Q: The target is a 2Fe-2S iron-sulfur cluster-binding protein from Marinomonas.

Target sequence: MLYQCTYRSLAQQDSNISLHADETILEALTKHGVYTKKACINGACGICLMKLITGDIDYHGRTPRGLNSQEIADDYILPCIAKCRSDLTLLARPTTKSKNSAKK

Starting nanobody, numbered sequentially along the chain: QVQLVESGGGVVQPGRSLRLSCAASGSGFIIYEMGWYRQAPGKQRELVASIKMSRNRPNYADSVKGRFTISRDNSKNTMYLQMNSLKPEDTAVYYCYAYALDLNSDEFDSFEDYWGQGTQVTVSS

A model of the two together, with the target as the first chain:
């Protein structure tokens, strides 16, 4: 099943990417060359977080350990473990001046 | 810009139902959340119900839970509020609300509030 994702980067560039429902969102973004940050692939670090504006995702039983409760309430998701269930609109981390919130 | 046009208000007896509609139009935005607020004379504007476009999950004020239902018609970009078992306490001006990402802003994550003109709902015994 193919879906479409609109991804807005921190540089305000919009990309339209095809997503397979059986791949992670991060895998798809990386394959299309629109995401190059290094991050964990198991959802623990939170480096890959993005804000879901429209659409729906599924973690398929995995736990987004890299998100705190406020981030979950604010519709942040972890593309490294999330798969799409619809067409999506995603923002990169929503403040350009904020550092990645992952703790050392 | 988002333009919001409400309809469906009126005068009804207690225990009856009304259905409010809000049509959203315009360009240069992506709606993140829509909802209904109400304001009775002499009171602060209060949230009645909202729905986020992500996960399509509604949220309701405690005073309306089980009586009001928010829904959206994706094909018409129209939001509805079904108001059942209306009480005199529900008398207010009802405002459509949208929270939308502005695609034309200098900031990539610029969200703005948009309000409709309001529609009067009166529940009189």
């Amino acid at each position: 099943m193919l879906y479409q994702c609109t991804y807005r980067s921190l540089a305000q560039q919009d990309s339209n990417i095809s997503l397979h429902a059986d791949e992670t969102i991060l895998e798809a973004l990386t394959k299309h060359g629109v995401y190059t940050k290094k991050a964990c692939i198991n959802g623990a670090c939170g480096i890959c977080l993005m804000k879901l504006i429209t659409g729906d995702i599924d973690y398929h039983g995995r736990t987004p350990r890299g998100l705190n409760s406020q981030e979950i309430a604010d519709d942040y998701i972890l593309p490294c473990i999330a798969k799409c269930r619809s067409d999506l609109t995603l923002l990169a981390r929503p403040t350009t001046k904020s550092k990645n919130s992952a703790k050392k | 810009q988002v333009q919001l046009v409400e309809s469906g208000g009126g005068v009804v007896q207690p225990g009856r139902s009304l259905r409010l509609s809000c049509a959203a139009s315009g360009s240069g935005f992506i709606i993140y959340e829509m909802g209904w607020y109400r304001q009775a004379p002499g009171k602060q504007r209060e949230l009645v119900a909202s729905i986020k476009m992500s996960r399509n999950r509604p949220n309701y004020a405690d005073s309306v839970k089980g009586r009001f239902t928010i829904s959206r018609d994706n094909s018409k970009n129209t939001m509805y509020l079904q108001m059942n078992s209306l009480k005199p306490e529900d008398t207010a001006v009802y405002y459509c609300y949208a929270y939308a990402l502005d695609l034309n802003s200098d900031e990539f994550d610029s969200f703005e509030d948009y309000w409709g003109q309001g529609t009067q709902v009166t529940v009189s015994s």

A: Every structure and binding effect discussed here is computed rather than measured.

Q: What does D106G/F111L do to the starting design?

A: Predicted binding is greatly reduced. Both sites are in the binder's CDR3, where Asp106 makes a backbone hydrogen bond to target Gln12 and Phe111 rests on target Ile53. Glycine may loosen the loop and leucine offers less surface, but the variant has no reliable pose to inspect. The starting design remains the running best.

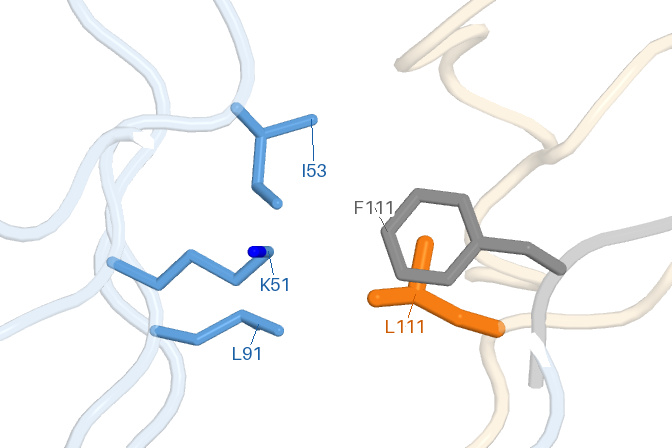
F111L near target Lys51, Ile53 and Leu91, with the old side chain gray, the new one orange and target residues blue. These views use one predicted model apiece and draw its polar contacts as dashes; the description keeps to bonds found in a majority of the models.

Q: And Y32W/L103I/D109G?

A: This is predicted to be very damaging, and no clear binding mode emerges. The binder's Tyr32, in CDR1, hydrogen-bonds to target Lys51 and Asp75 while lying against them and Ile53. Tryptophan is bulkier and lacks the hydroxyl, a plausible cost. The CDR3 mutations may contribute, since Leu103 bonds through its backbone to target Arg8, though Asp109 only grazes the target.

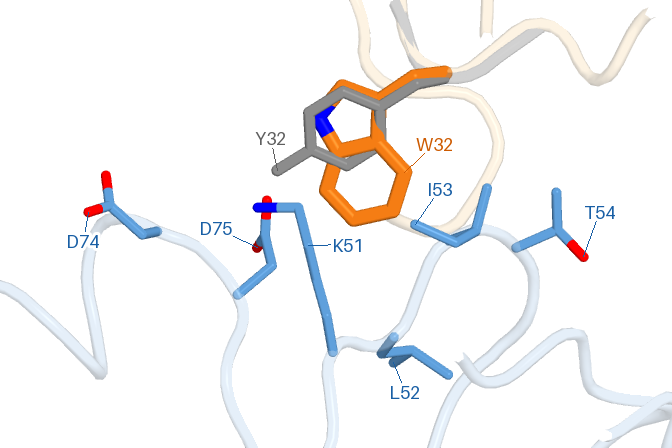
Y32W, laid onto the earlier design's pose, near target Lys51, Ile53 and Asp75.

Q: How does M53S/S54A/F108P fare?

A: The modelled interface improves, and this becomes the running best. In the binder's CDR2, Ser53 keeps methionine's contact with target Thr54 and adds a backbone-to-backbone hydrogen bond with target Gly55. Ala54 gives up serine's hydrogen bond to target Asp75 but pairs its backbone with that of target Ile53. Small side chains may let CDR2 settle against this strand. In CDR3, Pro108 retains only target Leu10 from phenylalanine's broad contact patch. No single mutation can be given the credit.

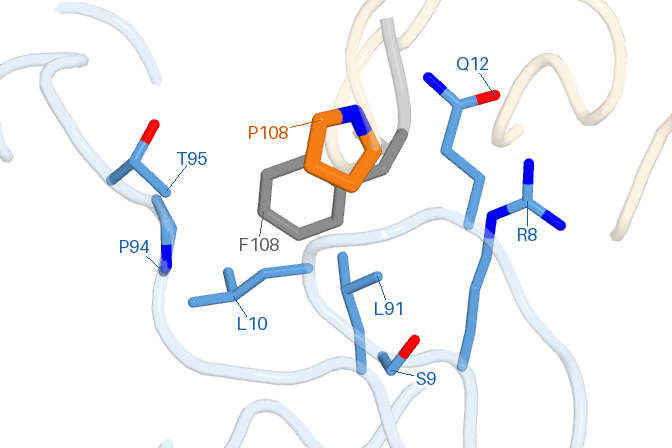
F108P near target Arg8, Leu10, Leu91 and Pro94.

Q: What about L101I/F111L on that background?

A: Predicted affinity falls. In the binder's CDR3, Ile101 sits more firmly on target Leu91 than leucine does, but Leu111 reaches only target Lys51, whereas phenylalanine also covers Ile53 and Leu91. The pose moves, costing hydrogen bonds from binder Tyr32, Ser53 and Leu103. The aromatic ring may help hold the binder in place.

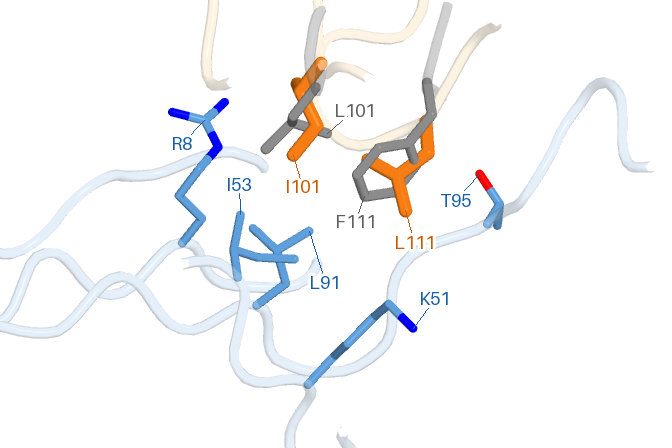
F111L and L101I near target Arg8, Lys51, Ile53 and Leu91.

Q: What happens with A54Y/Y99G/P108I?

A: The modelled interface deteriorates sharply, leaving no dependable pose. The binder's Ala54 fits against target Leu52 and Asp75, where a tyrosine ring could obstruct the backbone pairing. The other mutations replace binder Tyr99, which has no lasting target contact, and Pro108, whose ring may shape CDR3.

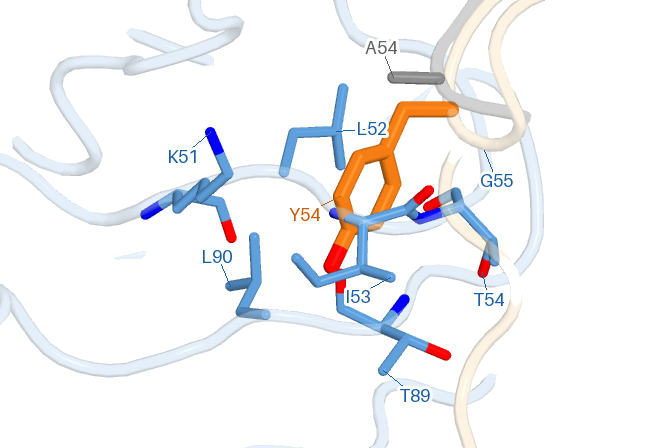
A54Y, laid onto the earlier design's pose, near target Leu52, Ile53 and Thr54.

Q: And S53K/R55Y/D106E?

A: It is predicted to weaken binding severely. The binder's Ser53 and Arg55 both pair their backbones with target Gly55, and Arg55 also lies along target Asp56 and Ile57. Tyrosine removes a positive charge beside that aspartate, while lysine adds bulk next to the pairing. Glu106 alters the binder residue that bonds to target Gln12. With the placement uncertain, the cause is too.

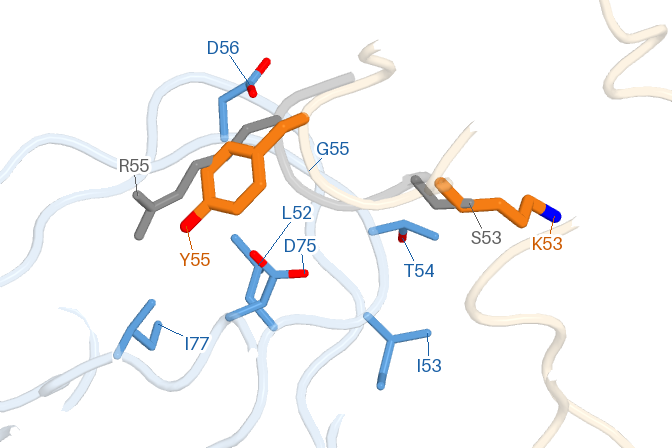
R55Y and S53K near target Thr54, Gly55, Asp56 and Asp75.

Q: What comes of S53G/A54Y?

A: Predicted affinity drops steeply, and the binder finds no convincing position. Both mutations hit the CDR2 stretch that pairs with target Ile53 and Gly55. Glycine could make it too flexible and tyrosine too crowded. A54Y now fares badly with different partners, which suggests limited room there.

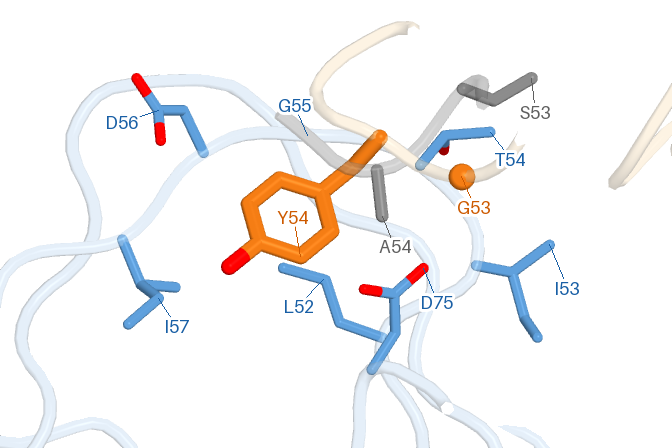
A54Y and S53G near target Leu52, Ile53, Gly55 and Asp75.

Q: How about I30M/Y32R/Y97R?

A: Predicted binding is much reduced, with no trustworthy pose. The binder's Ile30 only brushes the target and Tyr97 makes no stable contact, so suspicion falls on Tyr32, which in the running best also bonds to the backbone of target Asp74. Arginine might suit target Asp75, but it would put a positive charge beside target Lys51.

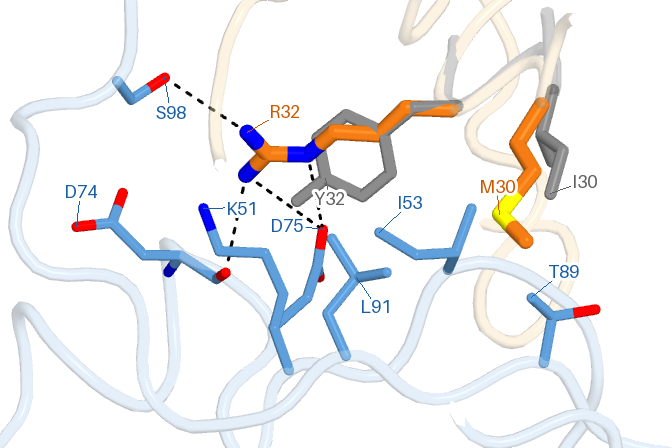
Y32R and I30M near target Lys51, Ile53, Asp75 and Thr89.

Q: What is the effect of E33W/R55L/Y97T?

A: The set is predicted to be highly damaging, and the complex is left ill-defined. Of these binder residues, only Arg55 consistently meets the target. Leucine could keep its backbone bond to target Gly55 but cannot complement the acidic Asp56. Replacing binder Glu33 and Tyr97 might also disturb the nanobody's own structure.

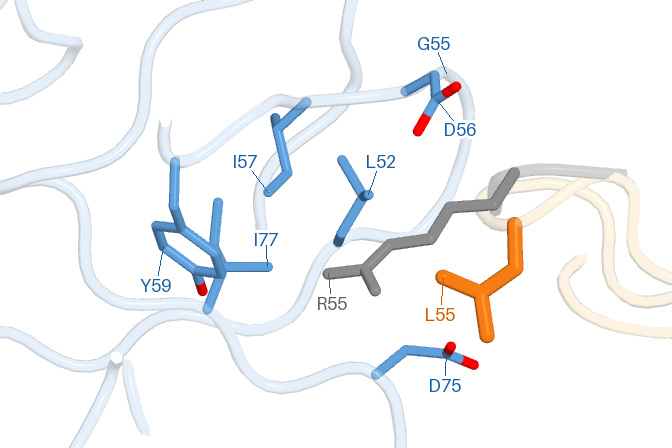
R55L, laid onto the earlier design's pose, near target Gly55, Asp56 and Ile57.

Q: And A54L/R57Y/D109N?

A: The modelled interface deteriorates badly, with no settled arrangement. Leucine, like tyrosine, may be too large for the binder's Ala54 site against target Leu52 and Asp75. The variant also removes charges from binder Arg57, which skims target Ile72, and Asp109, which rests on target Pro94.

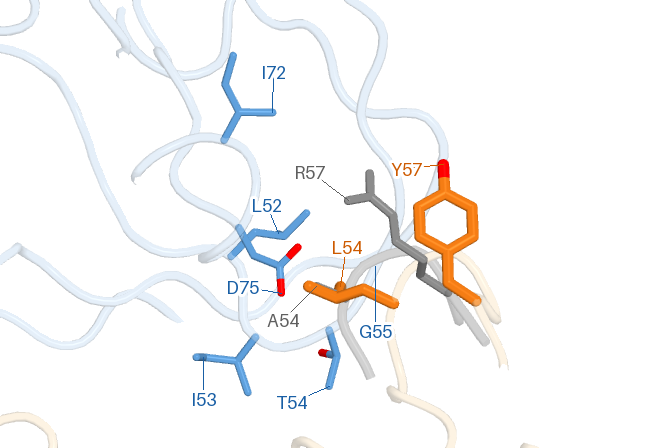
A54L and R57Y near target Leu52, Ile72 and Asp75.

Q: Where does I31A/S53E/Y99L land?

A: Predicted affinity falls a long way, and no pose is credible. The binder's Ile31 hardly meets the target and Tyr99 has no regular contact. Ser53 lies on target Thr54, and glutamate there could upset the backbone pairing or be repelled by the acidic Asp56 further along the target chain.

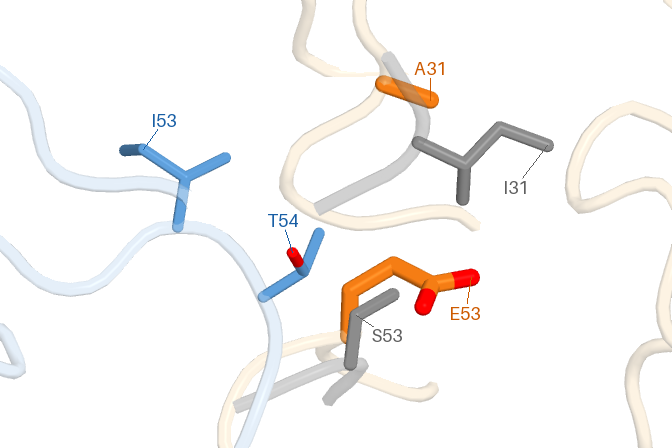
S53E and I31A near target Ile53 and Thr54.

Q: What does Y32N/Y97T do?

A: It is predicted to weaken binding greatly, leaving the binder's position unresolved. Asparagine can form hydrogen bonds, but is probably too short to replace binder Tyr32 across target Lys51, Ile53 and Asp75. Binder Tyr97 has no persistent target contact, though an indirect cost remains possible.

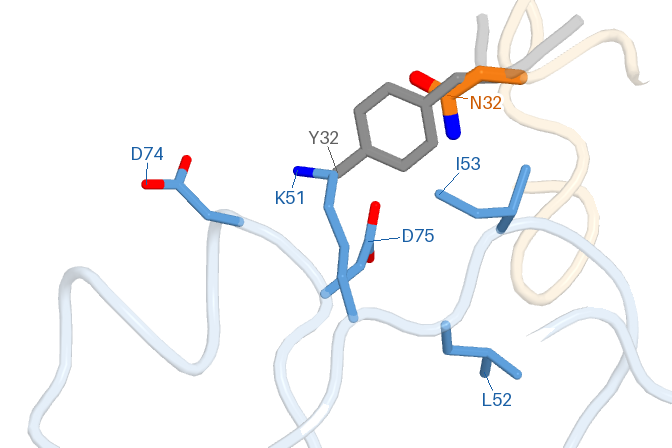
Y32N near target Lys51, Ile53, Asp74 and Asp75.

Q: And Y97L/L103V/P108V?

A: Predicted binding is reduced, for reasons the contacts do not reveal. The binder's Val103 keeps the backbone bond to target Arg8, Val108 adds Arg8 to proline's contact with target Leu10, and Leu97, like tyrosine, has no steady partner. The running best still carries only M53S/S54A/F108P.

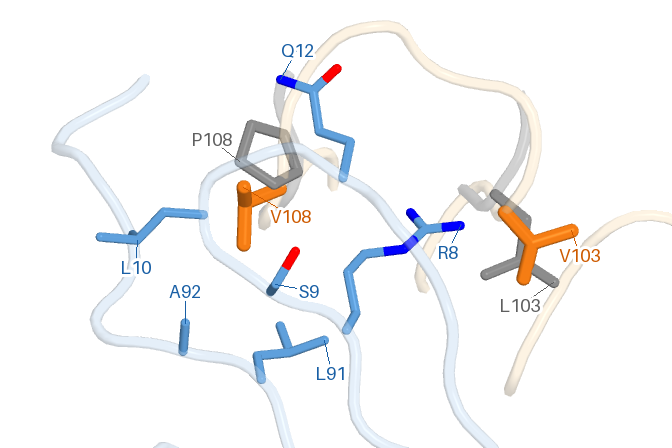
P108V and L103V near target Arg8, Leu10 and Gln12.

Q: How does I30Y/Y32D turn out?

A: The modelled interface deteriorates heavily, despite new contacts. The binder's Tyr30 reaches target Arg8, Thr89 and Leu91, and Asp32 forms a salt bridge with target Lys51. However, Asp32 also sits near the like-charged target Asp75. The binder shifts, and CDR2 loses its hold on target Thr54, Gly55 and Ala73. Neutral tyrosine seems better suited to bridging opposite charges.

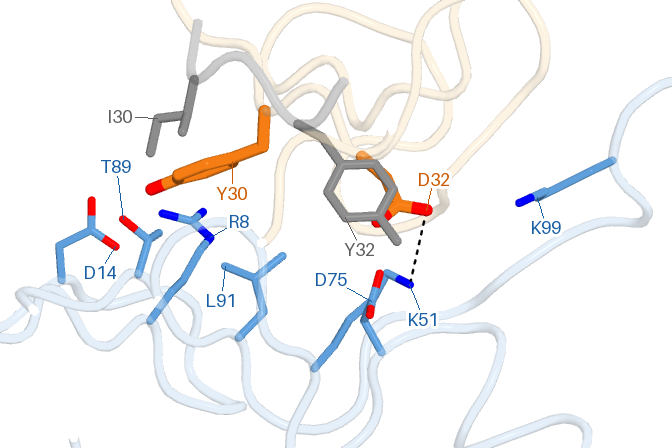
Y32D and I30Y near target Arg8, Lys51, Asp75 and Leu91.

Q: What about Y32K/S53D/F111L?

A: A large fall in affinity is predicted, without a reliable pose. The binder loses both the Tyr32 and Phe111 rings from target Lys51 and Ile53. Lys32 could also repel target Lys51, and Asp53 brings charge to CDR2's backbone pairing. Any of these might be responsible.

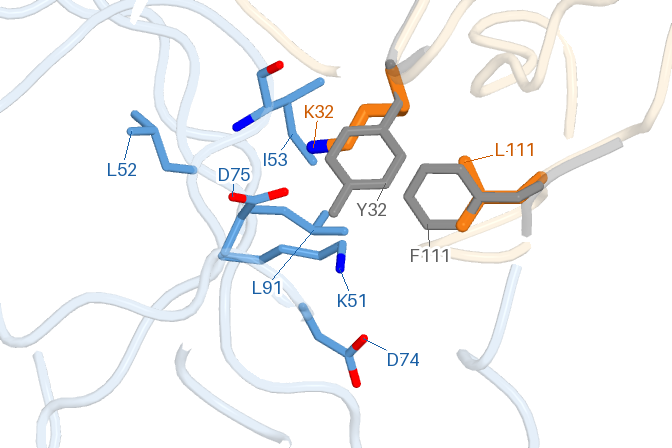
Y32K and F111L, laid onto the earlier design's pose, near target Lys51, Ile53 and Asp75.

Q: And Y99K/L101Y?

A: This pair is predicted to strengthen binding and becomes the running best. Where the binder's Leu101 only grazes target Arg8 and Leu91, Tyr101 lies against both and hydrogen-bonds to Arg8. Salt bridges appear from binder Arg55 to target Asp56 and from binder Asp109 to target Arg93, while contacts from Asp109 to target Pro94 and Phe111 to target Leu91 lapse. Binder Lys99 has no stable target contact, so Tyr101 is the likelier contributor, though it is never tested alone.

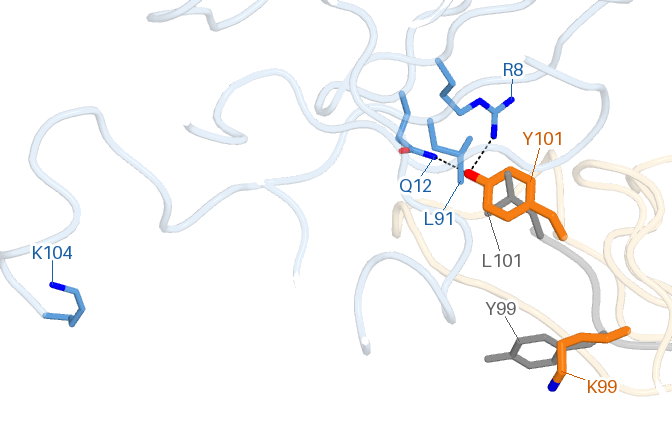
L101Y and Y99K near target Arg8, Gln12 and Leu91.

Q: What does Y32K/S105T/D109K do from there?

A: Predicted binding is sharply reduced, and no clear pose remains. Besides losing Tyr32, the binder reverses the charge of Asp109, replacing its salt bridge to target Arg93 with likely repulsion. Threonine also adds a branch at binder Ser105, whose backbone bonds to target Gln12.

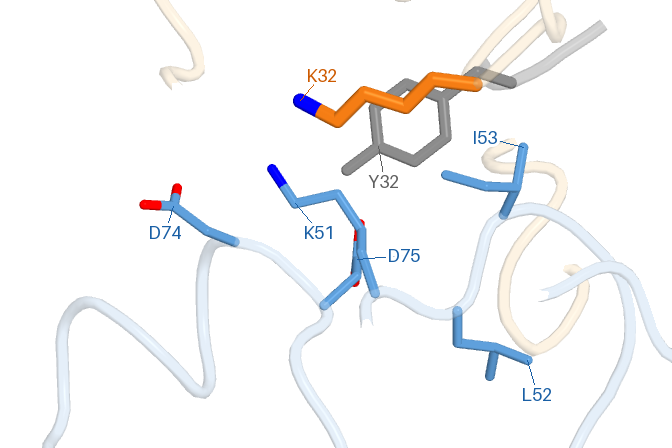
Y32K near target Lys51, Ile53, Asp74 and Asp75.

Q: How about D102I/P108A/F111N?

A: It is predicted to be severely damaging, with the binding mode uncertain. The binder's Asp102 and Pro108 only brush target Arg8 and Gln12, respectively, but may influence CDR3's shape. Small, polar asparagine probably cannot replace binder Phe111 against target Lys51 and Ile53.

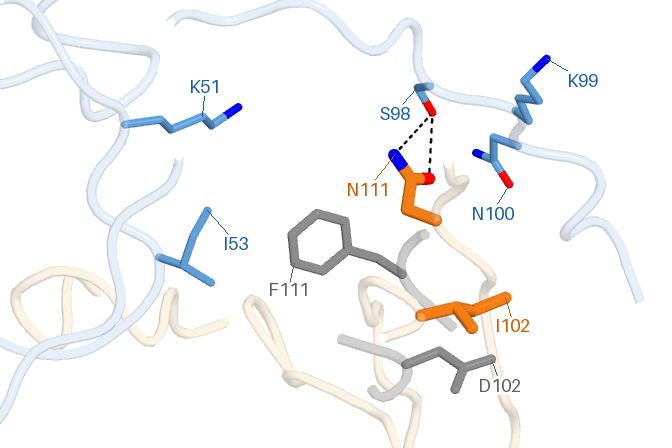
F111N and D102I near target Lys51 and Ile53.

Q: And I30V/D102G/E107D?

A: Predicted affinity rises, making this the running best. The mutated binder sites behave much as before: Val30 rests on target Ile53, Gly102 grazes target Arg8 and Asp107 grazes target Gln12. The gain appears at binder Pro108, which now lies against target Gln12 and bonds through its backbone to target Arg93. CDR3 may sit more favorably, but the responsible mutation is unclear.

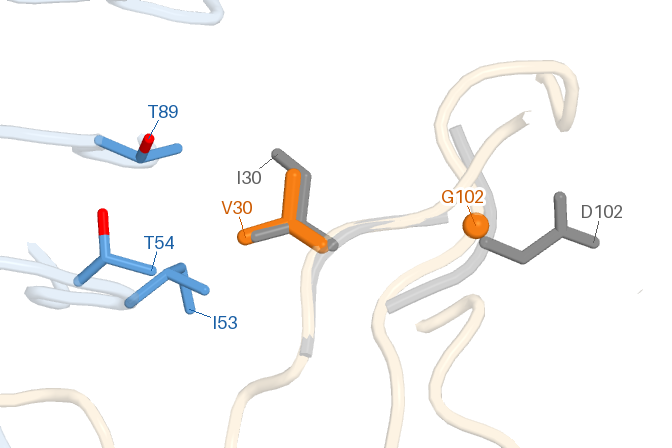
I30V and D102G near target Ile53, Thr54 and Thr89.

Q: Which design is best overall?

A: The one carrying I30V/M53S/S54A/Y99K/L101Y/D102G/E107D/F108P. Its predicted binding is far better than the starting design's, although confidence in the modelled interface is only moderate.

Final sequence: QVQLVESGGGVVQPGRSLRLSCAASGSGFVIYEMGWYRQAPGKQRELVASIKSARNRPNYADSVKGRFTISRDNSKNTMYLQMNSLKPEDTAVYYCYAKAYGLNSDDPDSFEDYWGQGTQVTVSS

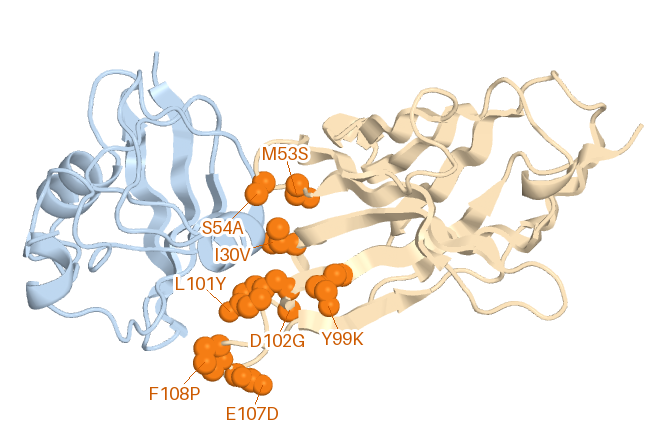
The whole final complex, with the target pale blue, the binder pale orange and side chains that differ from the start as orange spheres.

Q: What does this target want from a binder?

A: The predictions favor aromatic side chains over the target's strands: binder Tyr32 bridging target Lys51 and Asp75, Phe111 on target Lys51 and Ile53, and Tyr101 on target Arg8 and Leu91.

In CDR2, they favor small residues, Ser53 and Ala54, with backbone pairing to target Gly55 and Ile53. Positive side chains flank these, with binder Lys52 and Arg57 meeting target Asp75, and Arg55 meeting target Asp56. In CDR3, binder Asp109 complements target Arg93, while the Leu103 and Pro108 backbones hold target Arg8 and Arg93.

The predictions disfavor replacing binder Tyr32 or Phe111, adding bulk at position 54, placing charge or glycine at 53, and removing the charges at 55 or 109. Since every variant combines mutations, these are patterns rather than isolated effects. An added contact appears to be worth little if it displaces the CDR2 backbone pairing.